Changing a nanobody against the bacterial nitrogen regulatory protein P-II

Target, nitrogen regulatory protein P-II: MKLLRVEIIANRSIEEDMHDAFRKAGIVRHYTKFPVVHGVGTSGPRRGDHVWPEENFVLTTYCEEEELDAIVDVVRELKDFFCDEGIKVFVSKAKEIL

Starting nanobody, numbered sequentially along the chain: QVQLVETGGGLVQAGGSLRLSCVASGGLARLGGTGWFRQAPGKERDFVAGINRSGSSTYYQDSVKGRFTISRDNAKNTVYLQMNSLKPEDTAVYYCKALDTSDDVGGPFLFVWGRGTLVTVSS

Predicted starting complex, target first:
């Protein structure tokens, strides 16, 4: 059984909808979230008049490959609604030591 | 099960305005994030506008920015699309799509489409 670490970085504006979608789909039942982070991504410059950085969150969860596929499907649907490039999903292999 | 019904379509002259409504019904239905999409004859369905669950953030395709406004009234479980300065290019069937946040029923469908409403803009 291979454990995967899934990391989602997304704009705070979609946070509630993402949690709703995961709950409805019955996935990502356990997660760790960094509720407010600031960063500059690869999605291109924002309109440059802002005094404040974009507010994102980072959600991490550990799962098997089948749940990863379900997570990606849900996130794709969310990207259709919110048409900006403010959602990134990264995956890596993981091993729980303790 | 959640059902979405669009209303407010019709025939309007270029430069005119229409207001579309997307109403959710069925059980204890509650709309999550919601979007408007449109399909012109012979074309694929394209994104027009979106709104998050709370209504605090809105998103627009470039071609409609400044002319269309998406809004929601969560007490009425309704999402609106105000369409101003309409152009013949806006002629399409308009569909709403929403995240179903109903807690009562674990359904196989996370997102629900409406049946569409026709908007025709004459020159």
């Amino acid at each position: 059984m291979k454990l995967l670490r899934v990391e989602i970085i997304a704009n705070r504006s979609i946070e509630e909808d993402m949690h709703d979608a995961f709950r409805k789909a019955g996935i990502v039942r356990h997660y760790t979230k960094f509720p407010v982070v600031h960063g500059v991504g690869t999605s291109g410059p924002r309109r440059g008049d802002h005094v404040w950085p974009e507010e994102n969150f980072v959600l991490t969860t550990y799962c098997e490959e089948e749940e990863l596929d379900a997570i990606v499907d849900v996130v794709r649907e969310l990207k259709d609604f919110f048409c900006d490039e403010g959602i990134k999903v990264f995956v890596s292999k993981a091993k729980e030591i303790l | 099960q959640v059902q979405l019904v669009e209303t407010g379509g019709g025939l309007v002259q270029a430069g005119g305005s229409l207001r579309l409504s997307c109403v959710a019904s069925g059980g204890l239905a509650r709309l999550g994030g919601t979007g408007w999409f449109r399909q012109a004859p012979g074309k694929e369905r394209d994104f027009v506008a979106g709104i998050n669950r709370s209504g605090s953030s809105t998103y627009y395709q470039d071609s409609v920015k400044g002319r269309f406004t998406i809004s929601r009234d969560n007490a009425k479980n309704t999402v609106y699309l105000q369409m101003n300065s309409l152009k013949p290019e806006d002629t399409a069937v308009y569909y709403c799509k929403a995240l179903d946040t109903s807690d009562d029923v674990g359904g196989p469908f996370l997102f629900v489409w409406g049946r569409g409403t026709l908007v025709t803009v004459s020159s």

The structures and binding effects described here, however plausible, were computed rather than measured.

The first design combined G33->S and T34->V in CDR1 of the binder. G33 had made a backbone hydrogen bond to target D17, while T34 only grazed target F81. The pair was strongly disfavored by the calculation, and the starting sequence remained the incumbent, the best design so far. S33 kept the backbone bond, added another bond to D17 and met target F81 and F82; V34 stayed marginal. However, CDR2 shifted toward target E16, losing bonds to target S13 and D17. That rearrangement may have outweighed the gains, although neither change could be blamed alone.

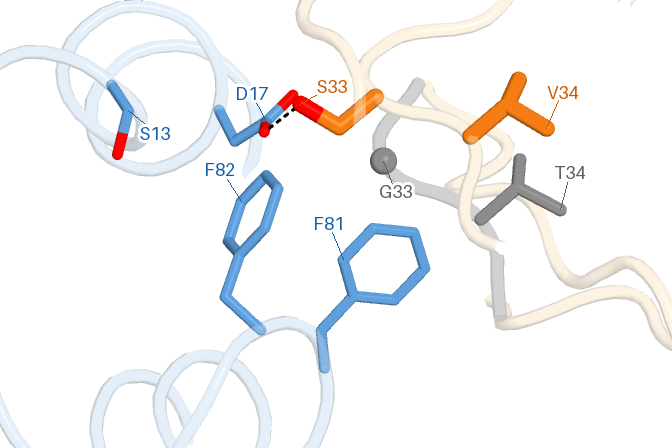
G33->S and T34->V near target S13, D17, F81 and F82, with old side chains in gray, new ones in orange and target residues in blue. These views use one predicted model apiece and draw its polar contacts as dashes; a bond that most other predictions lack is treated as absent in the text.

Y59->I altered a CDR2 tyrosine that hydrogen-bonded to target S13 and lay against target F82, both loop residues. This design was predicted to bind worse. Isoleucine still touched F82 and reached target E85, but the bond to S13 was gone. Tyrosine probably suited the site because it offered both a ring for the phenylalanine and a hydroxyl for the serine.

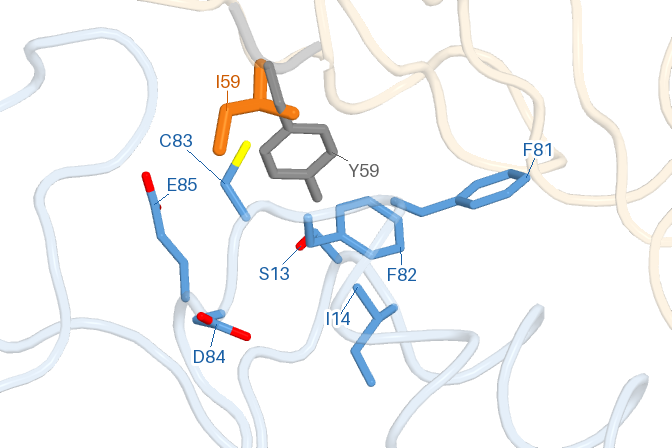
Y59->I with target S13, F82, E85 and their neighbors.

I51->Y and N52->L were made together in CDR2. I51 had scarcely reached target F82, whereas N52 rested against it and hydrogen-bonded to the backbone of target S13. The result was far inferior by the score. Y51 merely brushed target F81. L52 touched target I14, D17, F81 and F82, but its side chain could form no hydrogen bond, and binder R53 and L99 lost their packing against target D20. Added nonpolar contact apparently did not repay these losses, though the tyrosine may also have contributed.

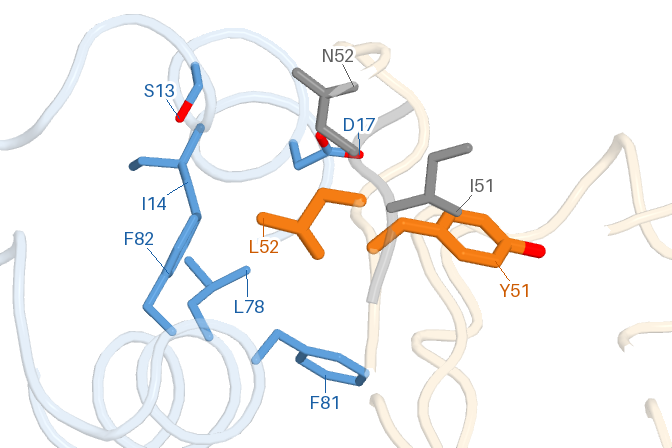
I51->Y and N52->L with target S13, I14, D17, F81 and F82.

The next design paired N52->S, at the same S13-binding asparagine, with G107->D, at a CDR3 glycine that lightly touched target K24. It was predicted to bind worse. D107 formed a salt bridge and a backbone hydrogen bond with K24, while S52 and binder R53 and S54 made new polar contacts with target E16. Position 52 nevertheless lost both S13 and F82, suggesting that these particular contacts mattered more than the total amount of polar pairing.

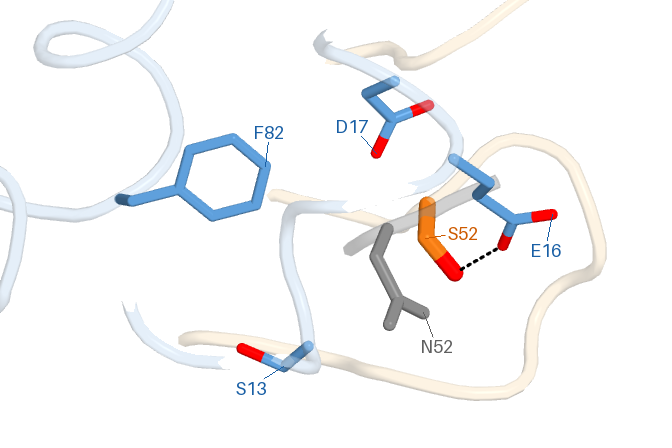
N52->S with target S13, E16, D17 and F82.

D104->G removed a CDR3 side chain that had no consistent contact with the target. The change was predicted to be neutral and was not kept. The glycine just reached target K24, and binder L110 gained contact with target A21. The aspartate seemed to contribute little in this background.

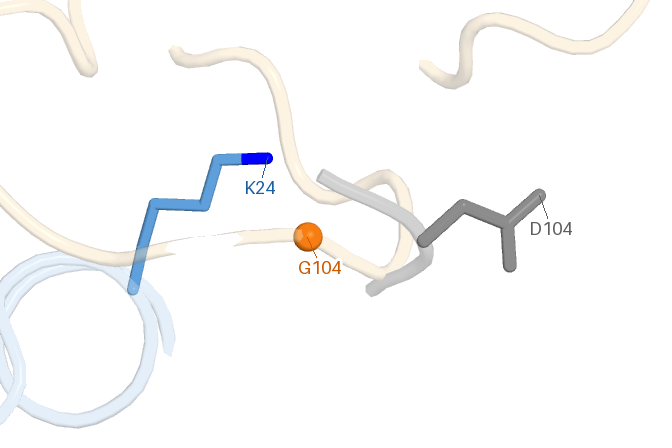
D104->G near target K24, with the old binder superimposed on the new pose.

G33->N and S102->Q changed two binder residues that made backbone hydrogen bonds, to target D17 and K24 respectively. Together they were predicted to be severely damaging. The nanobody could not be placed reliably on the target, so no new contacts could be assigned. A polar amide may have been ill suited beside target F81 and F82, but the glutamine could equally have been responsible.

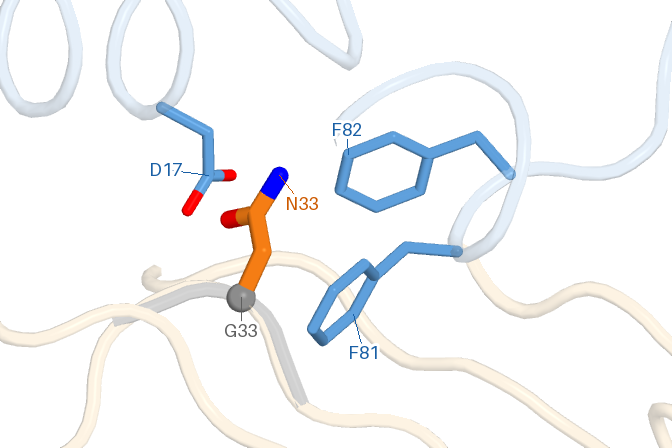
G33->N near target D17, F81 and F82, with the variant superimposed on the earlier design's pose.

G32->Y put a large ring in place of a CDR1 glycine at the fringe of target D17. The calculation strongly disfavored it and left the binding arrangement uncertain. This single change suggested that a residue with little contact can still matter: there may have been no room for a ring, or the loop may have needed the backbone angles that glycine allows.

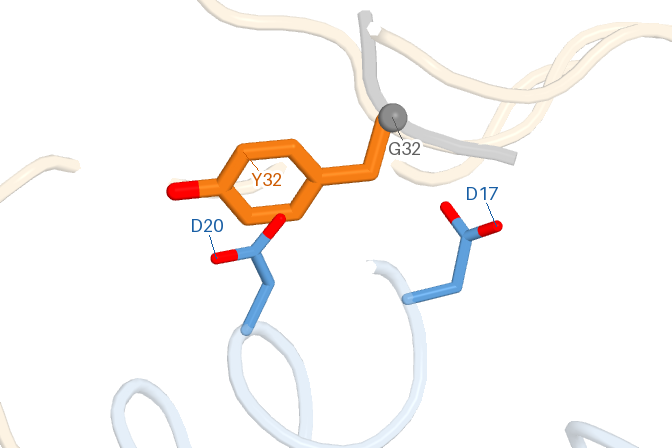
G32->Y with target D17 and D20.

G35->S in CDR1 was combined with S57->A in CDR2. The original residues had only glancing contact with target F81 and S13, respectively. The design was predicted to bind about as well as the incumbent and was set aside. S35 lay against F81 and hydrogen-bonded to its backbone, A57 touched S13, and CDR3 gained contacts with target K24. Meanwhile, binder K97 lost its salt bridge to target E77, so gains and losses may have cancelled.

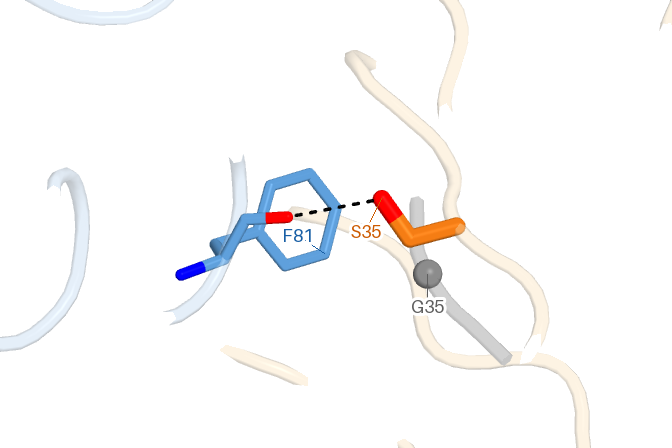
G35->S with target F81.

D100->N and P108->E both fell in CDR3. D100 had formed a salt bridge with target K24, and P108 had no persistent partner on the target. The pair was predicted to be beneficial, and this design became the incumbent. N100 retained only faint contact with K24, E108 made no stable contact, and binder L110 now rested on target A21. These contacts did not readily explain the gain. The loop may have settled differently, but neither change could be credited separately.

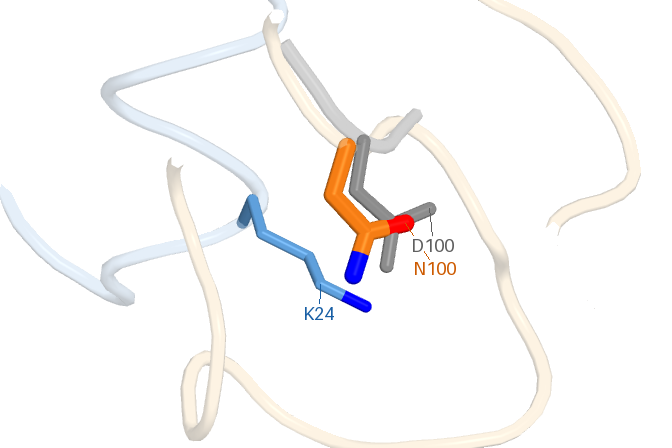
D100->N with target K24.

In this new background, R53->G removed a CDR2 arginine that lay across target E16 and D20, formed salt bridges with both, and hydrogen-bonded through its backbone to target D17. The change was predicted to be tolerated, without an advantage that would carry it forward. Glycine kept only the backbone bond, and binder F37 lost contact with target F81. The salt bridges were apparently dispensable, perhaps because exposed charges interact almost as well with water as with each other.

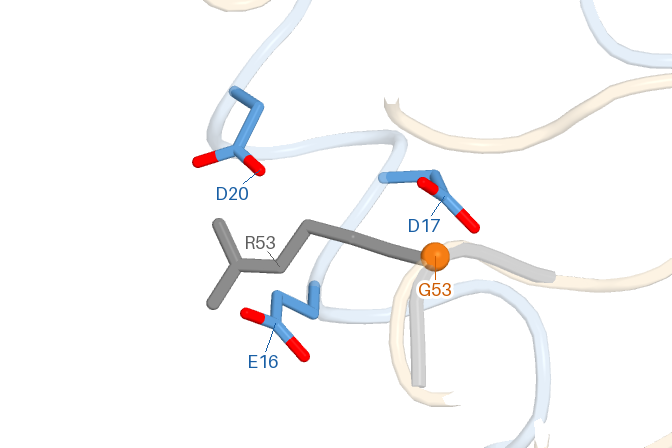
R53->G with target E16, D17 and D20.

N52->L was next paired with G106->S. Binder N52 still contacted target S13 and F82, while G106 in CDR3 only skimmed target K24. This design was predicted to bind much worse. L52 touched target S13, I14 and F82 without the hydrogen bond, S106 had no lasting contact, and binder F37 lost target F81. Every design that replaced N52 had lost the bond to the S13 backbone and fared worse, which pointed to a need for the amide, although each also carried a second change.

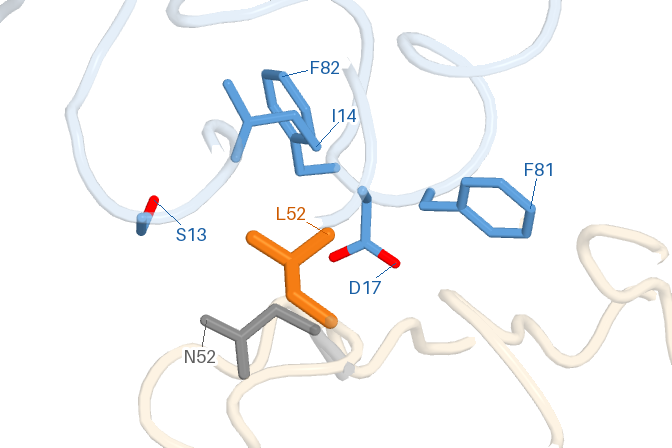
N52->L with target S13, I14, D17, F81 and F82.

V105->Y enlarged a CDR3 residue that made slight contact with target K24. It was neither superior nor inferior by the score, and valine was retained. The tyrosine engaged K24 no more closely, and binder F37 lost contact with target F81. The position probably lay too near the edge of the interface for a ring to help.

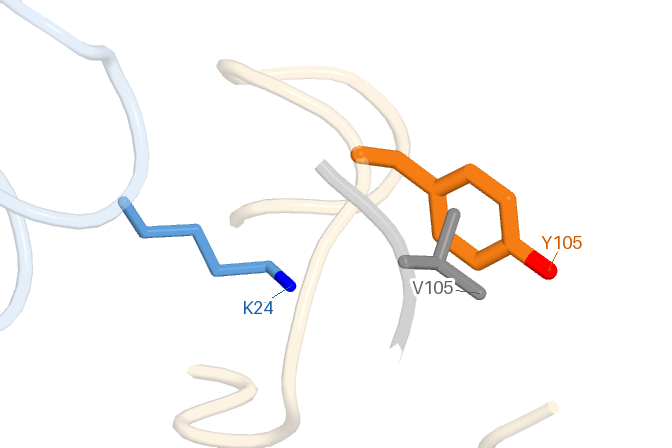
V105->Y with target K24.

R53->Y and L99->W introduced two aromatic residues into the binder. R53 had engaged target E16, D17 and D20, and L99 in CDR3 had sat against the helical target residues D17 and A21. The combination was predicted to be highly deleterious, and no dependable complex emerged. Since the arginine side chain had been dispensable, crowding by tryptophan against the helix was a reasonable suspicion. Removing a side chain differs from adding a ring, however, so Y53 could not be excused.

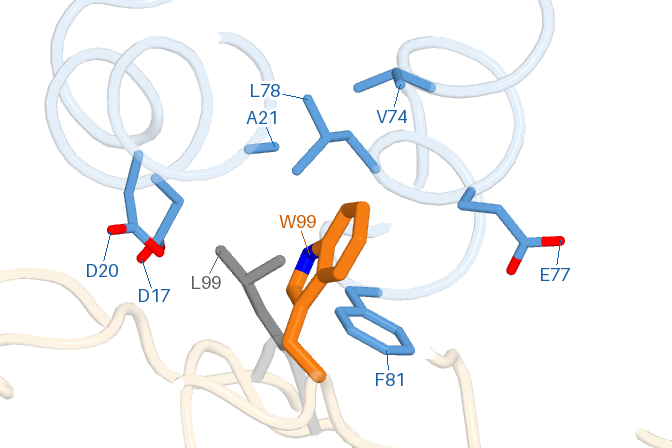
L99->W with target D17, D20, A21, L78, F81 and their neighbors.

Y59->I was then combined with V105->F. Binder Y59 had contacted target S13 and F82, and V105 had been at the margin of target K24. The calculation disfavored this design. F105 gained a backbone hydrogen bond to K24, while I59 kept F82 but again lost S13. Because Y59->I alone had been predicted to weaken binding and a ring at 105 had been neutral, the loss of Y59 was the likelier cause.

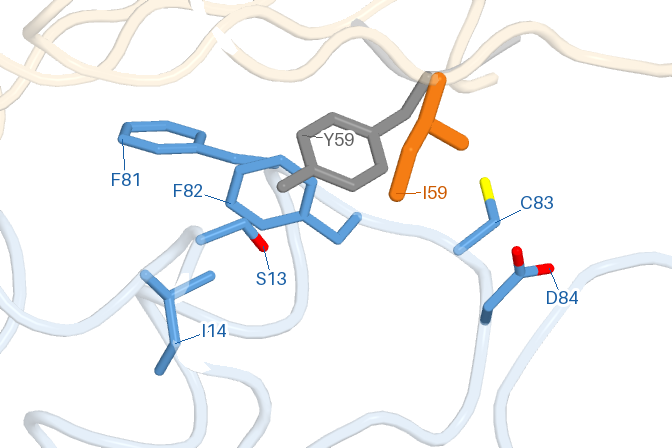
Y59->I with target S13, F82 and their neighbors.

G35->F and N100->L replaced binder residues that were only just in reach of target F81 and K24, respectively. The design was greatly inferior by the score, and its position on the target was unresolved. Serine had fitted at 35 in an earlier design, but a phenyl ring may have taken space needed by F81. An effect of leucine on CDR3 could not be excluded.

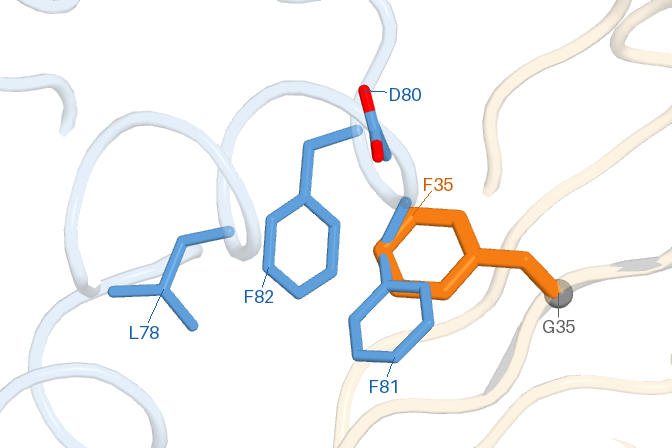
G35->F near target L78, D80, F81 and F82, with the variant superimposed on the earlier design's pose.

G33->I was made alone, at the CDR1 glycine whose backbone bonded to target D17. It was predicted to be advantageous and joined D100->N and P108->E in a new incumbent. Isoleucine preserved the backbone bond and nestled against target D17, F81 and F82, although binder R53 lost its packing against target D20. A branched hydrocarbon probably filled space beside the two rings without burying a polar group. Serine and asparagine would have offered less nonpolar surface, but their designs had other changes and a different background, so the comparison was only suggestive.

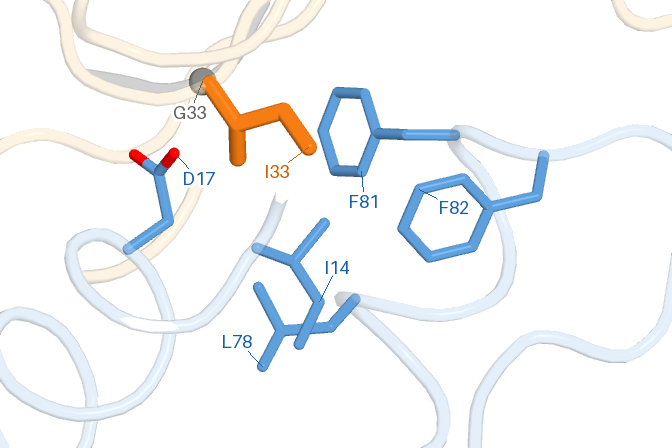
G33->I with target I14, D17, L78, F81 and F82.

G107->R changed a CDR3 glycine that, in this incumbent, made no regular contact with the target. The change was predicted to be neutral and was not adopted. Arginine reached target A25 but formed no salt bridge, and this peripheral contact apparently added little.

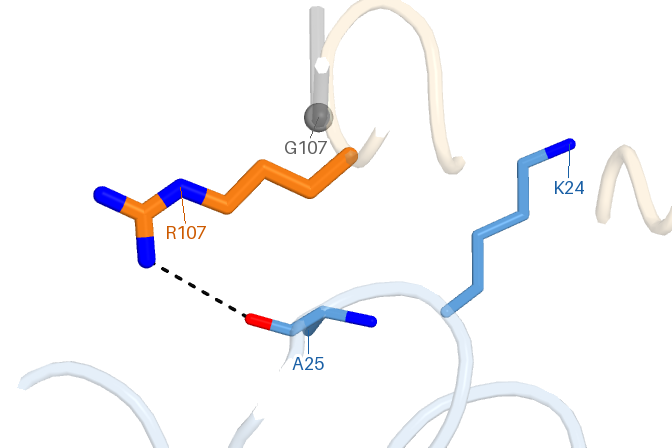
G107->R with target K24 and A25.

Y59->V was combined with K97->L. Binder Y59 had contacted target S13 and F82, while K97 in CDR3 lay against target F81 and formed salt bridges with target E77 and D80. The design was predicted to bind far worse. V59 lost both partners and only grazed target F81 and C83. L97 kept F81 but could not pair with the acids, and a new backbone bond from binder G106 to target K24 did not compensate. Losing polar contacts on both sides of the phenylalanines probably explained the result, though the share due to each change was unknown.

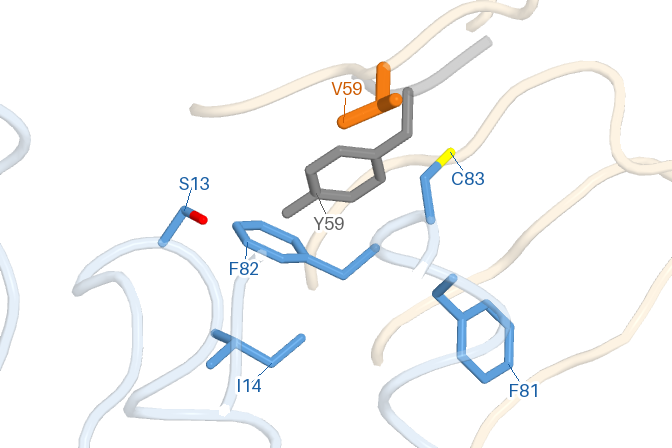
Y59->V with target S13, F81, F82, C83 and their neighbors.

The best design overall carried G33->I, D100->N and P108->E. It was predicted to bind far better than the starting nanobody, and its interface was modelled with confidence.

Its sequence was: QVQLVETGGGLVQAGGSLRLSCVASGGLARLGITGWFRQAPGKERDFVAGINRSGSSTYYQDSVKGRFTISRDNAKNTVYLQMNSLKPEDTAVYYCKALNTSDDVGGEFLFVWGRGTLVTVSS

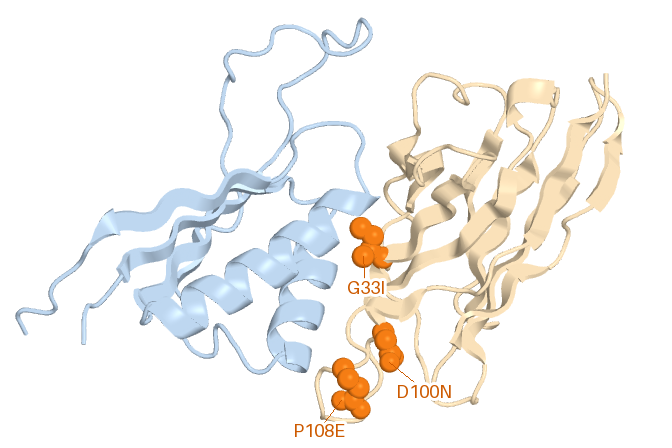
The final complex, with the target in pale blue, the binder in pale orange and the side chains that differ from the start as orange spheres.

The predictions favored a binder that surrounded target F81 and F82 with well-fitted nonpolar side chains. Isoleucine at binder position 33 was the one change predicted to help on its own, and it worked alongside F47, Y59 and F111. Binder L99 and L110 covered target A21, with L110 and F111 extending to target V74 and L78. Around this core, the favored polar groups were an asparagine at 52 and a tyrosine at 59 for target S13, a lysine at 97 for target E77 and D80, and backbone bonds from 33 and 53 to target D17. The evidence was most direct for Y59, since N52 and K97 were never changed alone.

Charge pairing elsewhere seemed less important. The R53 side chain could be removed, and the favored N100 and E108 pair gave up a salt bridge to target K24, which the final model engaged through binder S102, D104 and L110. Single changes at 104, 105 and 107 made little difference. The predictions argued against a large ring at 32 and, less certainly, at 35 or 99, and against trading the polar contacts at 52, 59 and 97 for purely nonpolar ones.